# Shaping an antibody Fv against a Bacteroidota anti-sigma factor

The target is an anti-sigma factor from Bacteroidota, possibly one domain of it: MKEDYIYIIEEYLNNNLSSNERTKVEQLLKTDKDFSNKLYLTKDLNEKLSNRKTREFYLNLKKMSQT

The starting antibody Fv, numbered sequentially along each chain: VH: EVQLVESGGGLVQPGGSLRLSCAASGFTINNYWIHWVRQAPGKGLEWIGEIIPSDDEINVHEKFKDRFTISVDKAKNSAYLQMNSLRAEDTAVYYCTRGLKRPLRRGAMDVWGQGTLVTVSS VL: DIQLTQSPSSLSASVGDRVTITCRASESVERGVIDLLQWYQQKPGKAPKLLIYAADHLQSGVPSRFSGSGSGTDFTLTISSLQPEDFATYYCQQSYSGITFGQGTKLEIK

The predicted pose of the binder on its target:
Amino acid sequence: MKEDYIYIIEEYLNNNLSSNERTKVEQLLKTDKDFSNKLYLTKDLNEKLSNRKTREFYLNLKKMSQT
Amino acid sequence: EVQLVESGGGLVQPGGSLRLSCAASGFTINNYWIHWVRQAPGKGLEWIGEIIPSDDEINVHEKFKDRFTISVDKAKNSAYLQMNSLRAEDTAVYYCTRGLKRPLRRGAMDVWGQGTLVTVSS
Amino acid sequence: DIQLTQSPSSLSASVGDRVTITCRASESVERGVIDLLQWYQQKPGKAPKLLIYAADHLQSGVPSRFSGSGSGTDFTLTISSLQPEDFATYYCQQSYSGITFGQGTKLEIK
Repeated sequence: MKEDYIYIIEEYLNNNLSSNERTKVEQLLKTDKDFSNKLYLTKDLNEKLSNRKTREFYLNLKKMSQT
Repeated sequence: EVQLVESGGGLVQPGGSLRLSCAASGFTINNYWIHWVRQAPGKGLEWIGEIIPSDDEINVHEKFKDRFTISVDKAKNSAYLQMNSLRAEDTAVYYCTRGLKRPLRRGAMDVWGQGTLVTVSS
Repeated sequence: DIQLTQSPSSLSASVGDRVTITCRASESVERGVIDLLQWYQQKPGKAPKLLIYAADHLQSGVPSRFSGSGSGTDFTLTISSLQPEDFATYYCQQSYSGITFGQGTKLEIK
């Protein structure tokens, strides 16, 4: 069950779930606090990692153009 | 091109043994499930078992556990089905198939070989 | 083992028809939010071909006239407009607990 949560969260956040599966996830968000907490934690971590990589990429591009 | 090719089928007497081979090309079998599925003439599909080499996990249906063994040779990129104590009811086309490791696709067999015919007859 | 019962066992249909085939499992095949149920097409003398995985996910390269639906124990394969190449035998298959196949549904030209 917990292992299924991690996998399901990743597939949901990556838009790999069908419409029916997404509906089930959204119902779980309303009824399962542990699932809800894990999903929002994963989303927040992914957004912070993405923003850091984007920032680092931009800074690297700027550095290359000054040479 | 991703491909599976079975070989080793043929005519065998009751009580005999036969080893089927499943050669993979276009992908490395290490991180994929390889299944064996059979189909008796005019009948439906019957799952025999599976192996995933990366995890050294083998599952064989209880019906076949005492007579059939599944193995892999990673160096040859091949899987095998050893069949012992064969009976007339084992007469079938034997397929090997590929399944992805991902849970969303668990048990979905996206690549099939052409099949190899095993005939068990006196 | 989870038994899968397909209905009908055979049917006749014309090109252009909407066709539905059902699969009923003896127990739920849902794990988490995913229904571990597949659909295959098999033509005479050929290996089966995967059409649908996880109940309603269309396999790459499969025409969009094929669709799957259902959850838990009751599943449907739909062909929205039957083509000449769709006359075949169709199997459902579960992977929730071991692997089992339905008995098949033969789709014939009317």

Every structure and binding effect here is computed rather than measured.

## Light-chain loops CDR-L1 and CDR-L2

Light A54, in CDR-L2, only grazes target E21. How does A54I affect the bound state?

Prediction: It is strongly destabilised. No reliable binding arrangement emerges, so contacts cannot explain the loss, though a branched side chain may simply not fit.

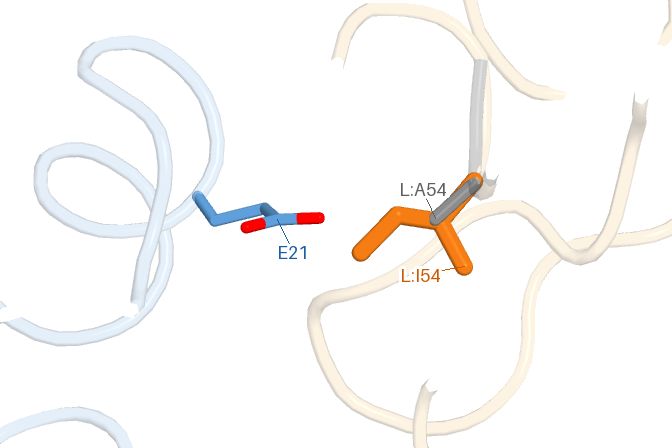
Light A54I near target E21, laid onto the earlier pose, with the old side chain gray, the new one orange and target residues blue. Dashes in these pictures mark polar contacts in a single prediction; the text follows the consensus of the predictions, so the two can differ.

In CDR-L1, light G32 brushes target I8, while light V33 rests against target I8, K24 and V25. Imagine a variant with G32Y and V33K. How would its affinity compare?

Prediction: Much lower, with no trustworthy pose. A large ring could crowd this largely nonpolar patch, and lysine could repel target K24, but the effects cannot be separated.

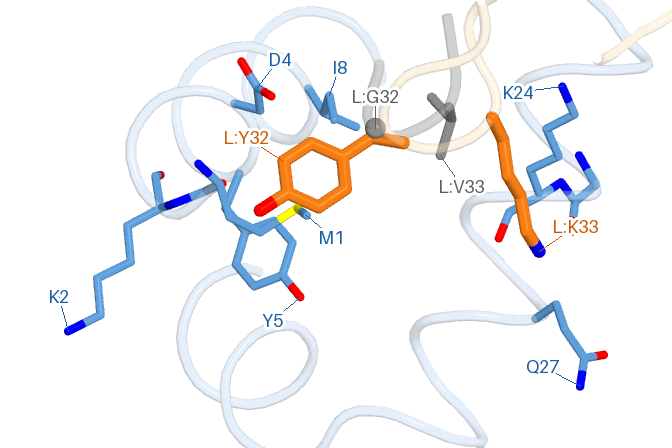
Light G32Y and V33K laid onto the earlier pose, near target Y5, I8 and K24.

## Facing the target's first helix

Heavy R102, in CDR-H3, forms a salt bridge with target E11, and light R31 just reaches target D4. Does combining heavy R102D with light R31D raise, lower or preserve binding?

Prediction: It lowers binding. Heavy D102 trades the bridge for a hydrogen bond and contact with target Y7, while light D31 sits near the like-charged target D4. Adding negative charge opposite an acidic helix is a plausible cause.

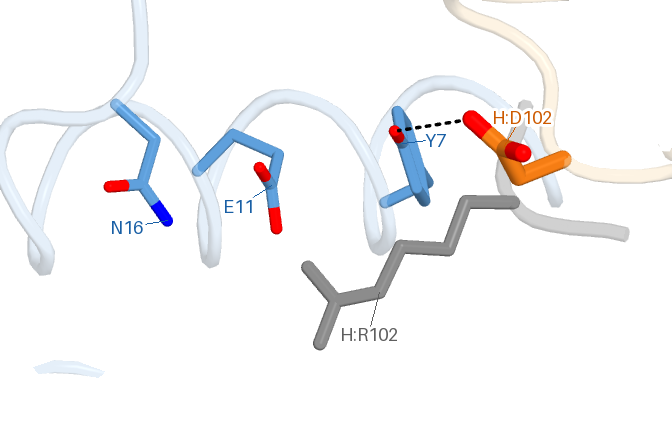
Heavy R102D with target Y7, E11 and N16.

Light R31 still makes only glancing contact with target D4. Is R31I alone good or bad for binding?

Prediction: Very bad, and the complex cannot be modelled with confidence. Even with little direct contact, a positive charge may suit the acidic surroundings far better than a hydrocarbon does.

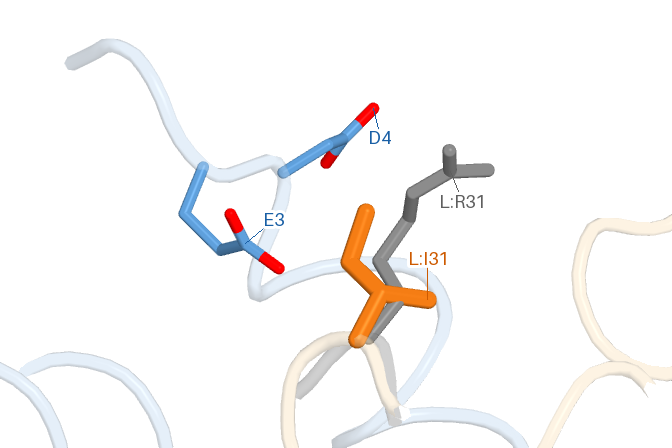
Light R31I beside target E3 and D4.

Heavy L104 leans on target Y7 and hydrogen-bonds to it through the backbone. Light D56 hydrogen-bonds to target S18, close to the like-charged target E21. Are heavy L104Y and light D56H together a help, a hindrance or neither?

Prediction: A major hindrance. No dependable pose appears. Both swaps introduce rings that might crowd the interface, but this variant singles out neither.

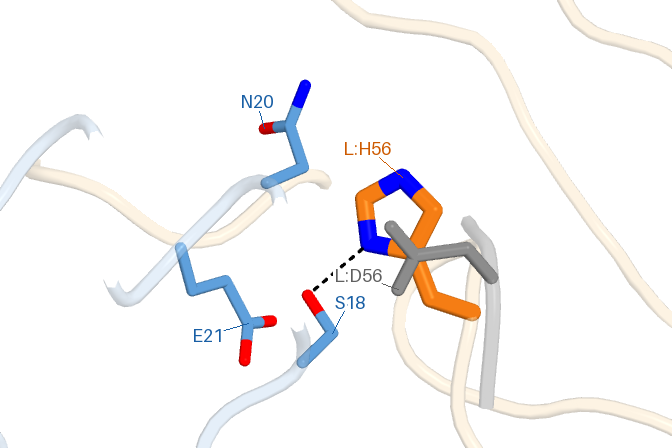
Light D56H near target S18, N20 and E21.

Heavy L104 retains those contacts with target Y7. What does shortening it, with L104A, do to the bound state?

Prediction: It is essentially unaltered. Alanine touches target Y7 and E11 without the backbone hydrogen bond. Neighbouring heavy R105 gains salt bridges to target E11 and E21 and a hydrogen bond to the backbone of target N16, perhaps compensating. The starting design remains the best so far.

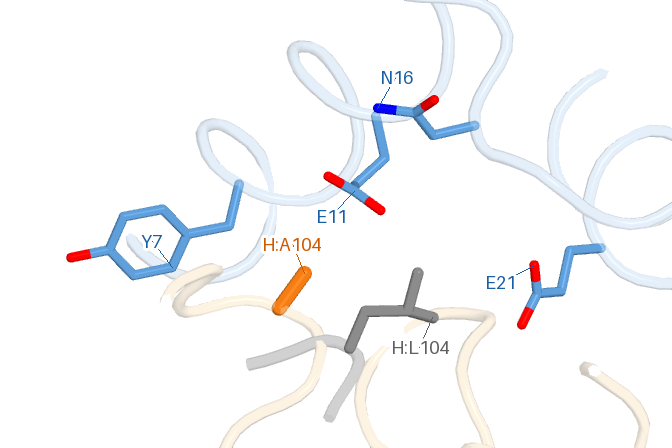
Heavy L104A with target Y7, E11, N16 and E21.

Next door, heavy P103 lies against target Y7. How would affinity compare with P103I?

Prediction: Higher, and this becomes the best design so far. Isoleucine reaches target D4, heavy L104 settles against target E11 and N16, and light R31 forms a salt bridge with target D4, although light V33 leaves target I8. Releasing proline's backbone constraint may let the loop fit the helix better.

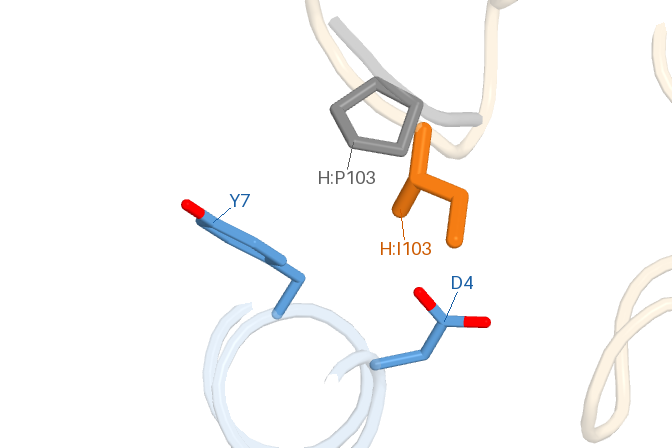
Heavy P103I beside target D4 and Y7.

Light G32 skims target M1 and I8, while light Y96, in CDR-L3, has no lasting target contact. Does pairing G32V with Y96R raise, lower or preserve binding?

Prediction: It raises binding, and both swaps carry forward. Valine nestles against target Y5 and I8, heavy I103 gains contact with target I8, and light R96 only grazes target M1. Filling nonpolar space is a likely explanation, though arginine's charge may also contribute.

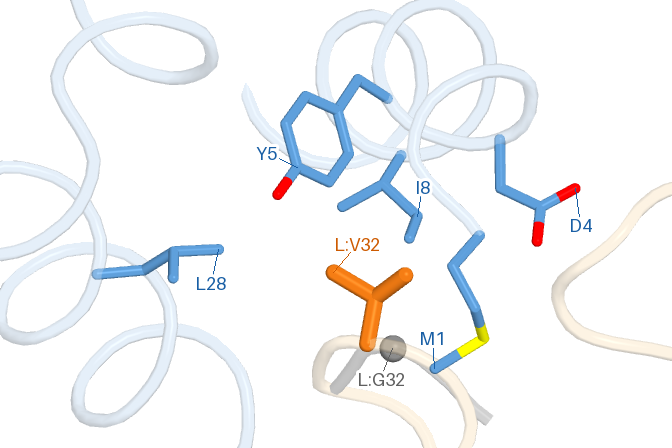
Light G32V among target M1, Y5, I8 and L28.

Light V32 now covers target Y5 and I8, and light V33 meets target K24 and V25. Is V32G with V33I good or bad for binding?

Prediction: Very bad. Isoleucine spreads across target I8, E21, K24 and V25, but glycine merely brushes target M1. Heavy I103 loses target I8, and light E30 fits less closely against target K24. Extra bulk at light 33 apparently cannot replace the valine at 32, and may itself be disruptive.

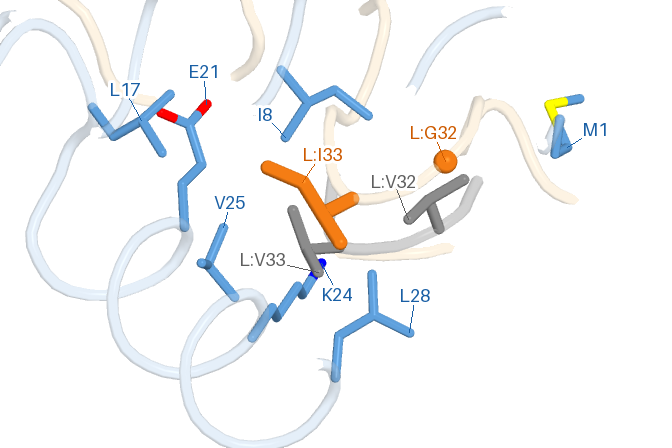
Light V32G and V33I near target M1, I8, K24 and V25.

## Around target N16 to E21

Light D56 still hydrogen-bonds to target S18 while sitting near acidic target E21. Is D56T a help, a hindrance or neither?

Prediction: A hindrance. Threonine removes the repulsion but loses the hydrogen bond, hardly reaching either residue. Heavy R102 gains a salt bridge to target E10, while heavy I103 and L104 lose contact with target Y7 and N16 respectively. The hydrogen bond seems worth the awkward charge.

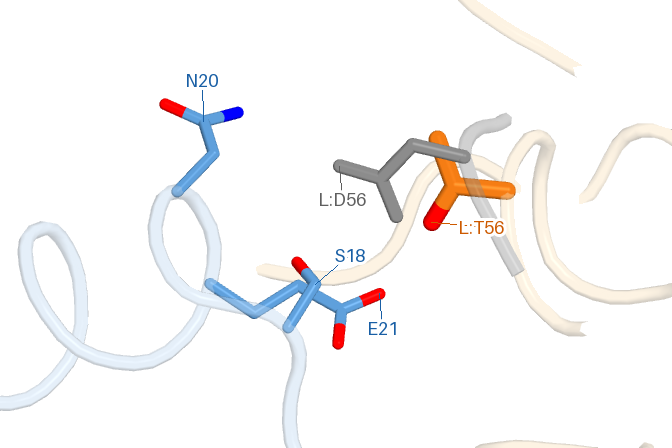
Light D56T near target S18, N20 and E21.

Heavy L104 sits against target E11 and N16 in the best design so far. How does L104Y alone affect the bound state?

Prediction: It is strongly destabilised. Tyrosine lies against target Y7 and I8 instead, and heavy I103 loses target I8 as light V33 regains it. The ring probably cannot fit leucine's site and disturbs its neighbour.

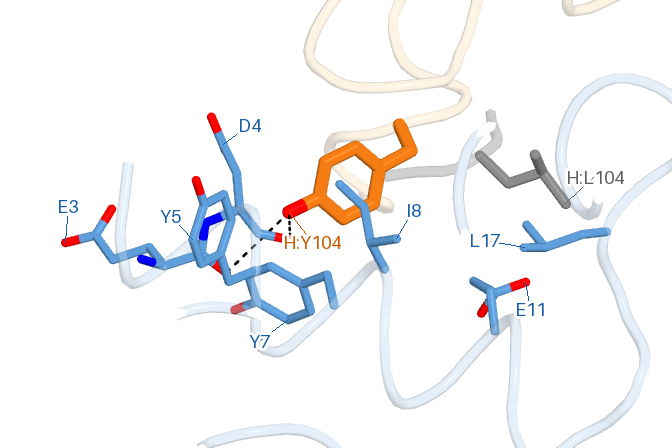
Heavy L104Y among target Y7, I8, E11 and L17.

Again take heavy L104, against target E11 and N16, and light D56, bonded to target S18. How would affinity compare with heavy L104R and light D56H?

Prediction: Much lower. Arginine forms salt bridges with target E11 and E21 and bonds to the backbone of target N16, while histidine keeps the bond to target S18. However, heavy R102 loses its bridge, heavy I103 leaves target I8, and light H57 leaves target L17. The new polar contacts may come at the expense of overall fit, with either swap responsible.

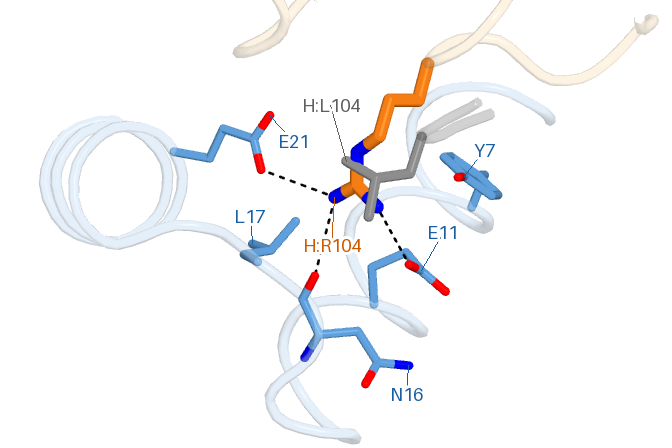
Heavy L104R with target E11, N16, L17 and E21.

## Along CDR-H3 and CDR-L1

Neither heavy L100 nor light L36 touches the target consistently. Does combining heavy L100A with light L36Y raise, lower or preserve binding?

Prediction: It raises binding, and both swaps join the best design so far. Neither new residue engages the target, but heavy I103 gains target E11, heavy L104 gains target L17, and light R31 adds a salt bridge to target E3. One or both swaps may reposition the loops from behind.

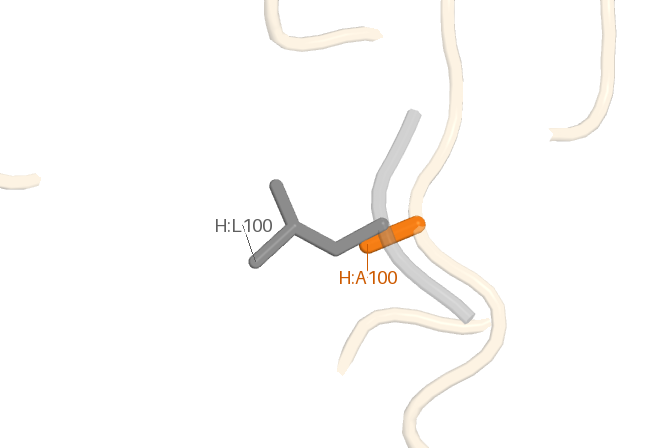
Heavy L100A, with no target residue close enough to be drawn.

Heavy R102 still forms its salt bridge with target E11. Is R102G good or bad for binding?

Prediction: Neither, really. Glycine makes no lasting contact, so the bridge appears dispensable, perhaps because water competes for those charges. The best design so far keeps arginine.

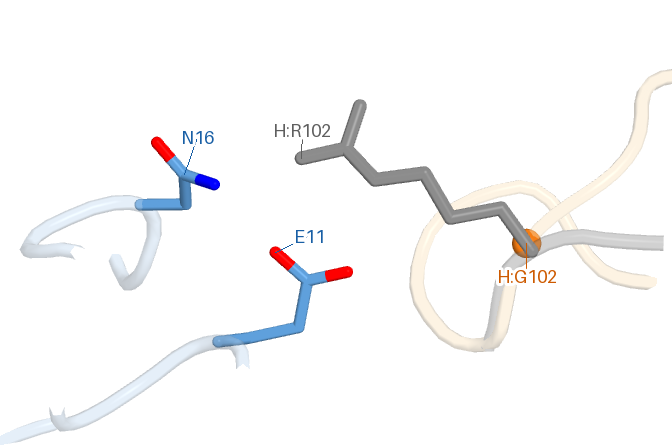
Heavy R102G near target E11 and N16.

Heavy I103 spans target D4, Y7, I8 and E11, while light E30 lies against target K24 and forms a salt bridge with it. Are heavy I103K and light E30G together a help, a hindrance or neither?

Prediction: A hindrance. Lysine pairs with target D4 and keeps Y7 but gives up I8 and E11, and glycine releases target K24. Heavy L104 regains its backbone bond to target Y7 but loses E11, N16 and L17. Lost packing, the missing light-chain bridge, or both could explain the decline.

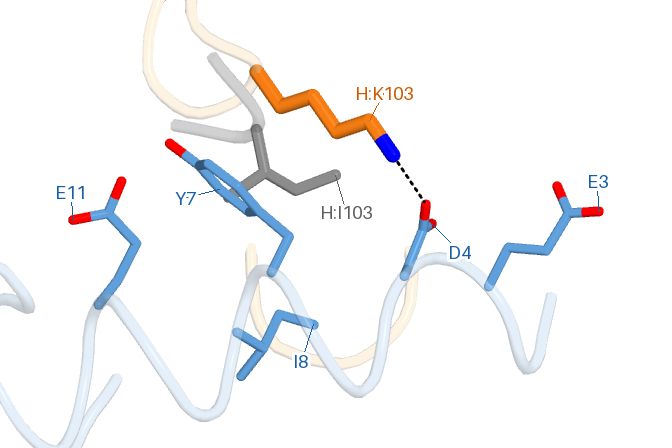
Heavy I103K with target D4, Y7, I8 and E11.

Heavy L104 contacts target E11, N16 and L17. Light R31 touches target M1 and forms salt bridges with target E3 and D4. How do heavy L104F and light R31S affect the bound state?

Prediction: It is strongly destabilised. Phenylalanine shifts to target L17 and E21, and serine offers only a hydrogen bond to target D4. Light E30 loses its bridge, and light V33 trades target I8 and V25 for L28. Both the ring and the lost charge are plausible causes, given earlier single swaps.

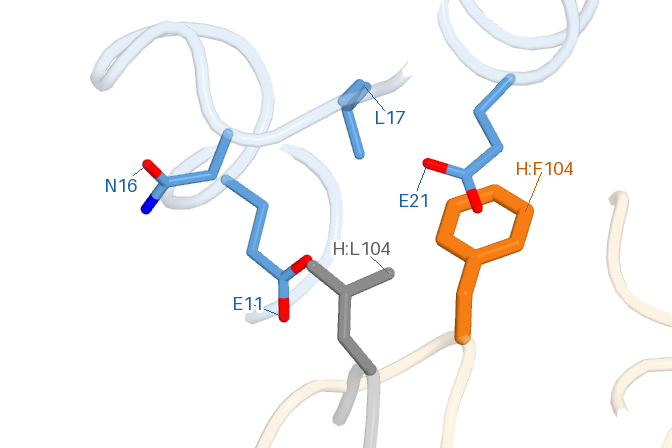
Heavy L104F near target E11, N16, L17 and E21.

Heavy R102 pairs with target E11, and light V33 fits against target I8, K24 and V25. How would affinity compare with heavy R102T and light V33Y?

Prediction: Much lower, with no credible pose. Since glycine is tolerated at heavy 102, crowding by tyrosine is the likelier cause, though neither swap is tested alone.

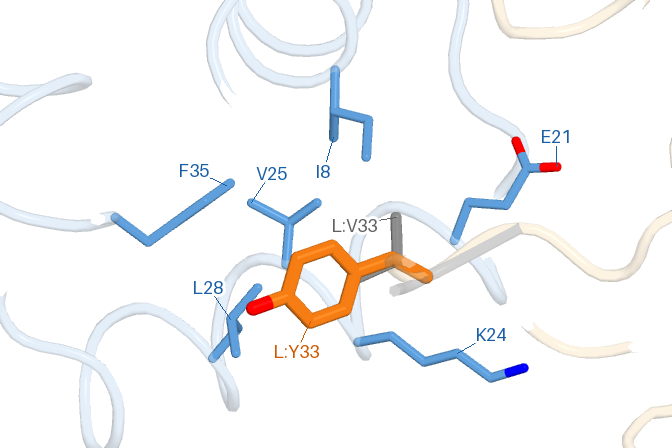
Light V33Y laid onto the earlier pose, near target I8, K24, V25 and L28.

## The interface as a whole

The best design overall carries heavy L100A and P103I with light G32V, L36Y and Y96R. It is predicted to bind far better than the start, with a confidently modelled interface.

Its sequences: VH: EVQLVESGGGLVQPGGSLRLSCAASGFTINNYWIHWVRQAPGKGLEWIGEIIPSDDEINVHEKFKDRFTISVDKAKNSAYLQMNSLRAEDTAVYYCTRGAKRILRRGAMDVWGQGTLVTVSS VL: DIQLTQSPSSLSASVGDRVTITCRASESVERVVIDYLQWYQQKPGKAPKLLIYAADHLQSGVPSRFSGSGSGTDFTLTISSLQPEDFATYYCQQSRSGITFGQGTKLEIK

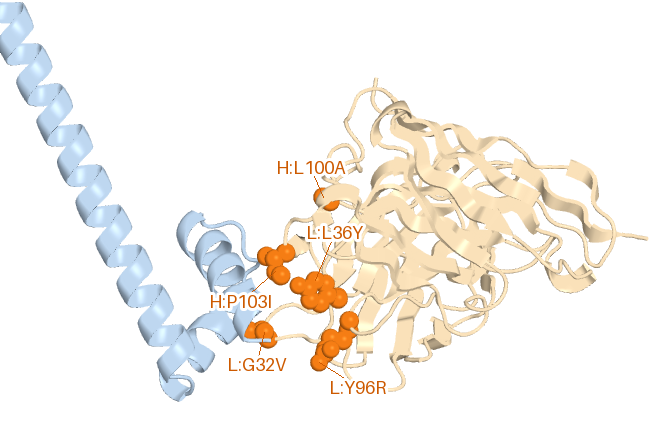
The final complex, with the target pale blue, the binder pale orange and side chains that differ from the start as orange spheres.

The predictions favor modestly sized nonpolar side chains at the centre: isoleucine at heavy 103 along target D4, Y7, I8 and E11, and valines at light 32 and 33 around target Y5, I8, K24 and V25. Heavy 104 suits leucine against target E11, N16 and L17, and tolerates alanine in the starting design.

Around that centre, they favor light R31 facing target E3 and D4, and light D56 bonding to target S18. The modelled interface also retains light E30, D35 and S71 at target K24, and light H57 at target L17, S18 and E21, although none is tested alone. Heavy R102 appears optional. Heavy A100 with light Y36 is favored as a pair, as is light R96 with V32.

The predictions argue against isoleucine at light 54, removing the positive charge at light 31, and tyrosine at heavy 104. Other large residues at heavy 104 or light 33 also fare poorly, though always alongside another swap. A new salt bridge appears to be a poor trade when it disturbs the close fit along the target's helices.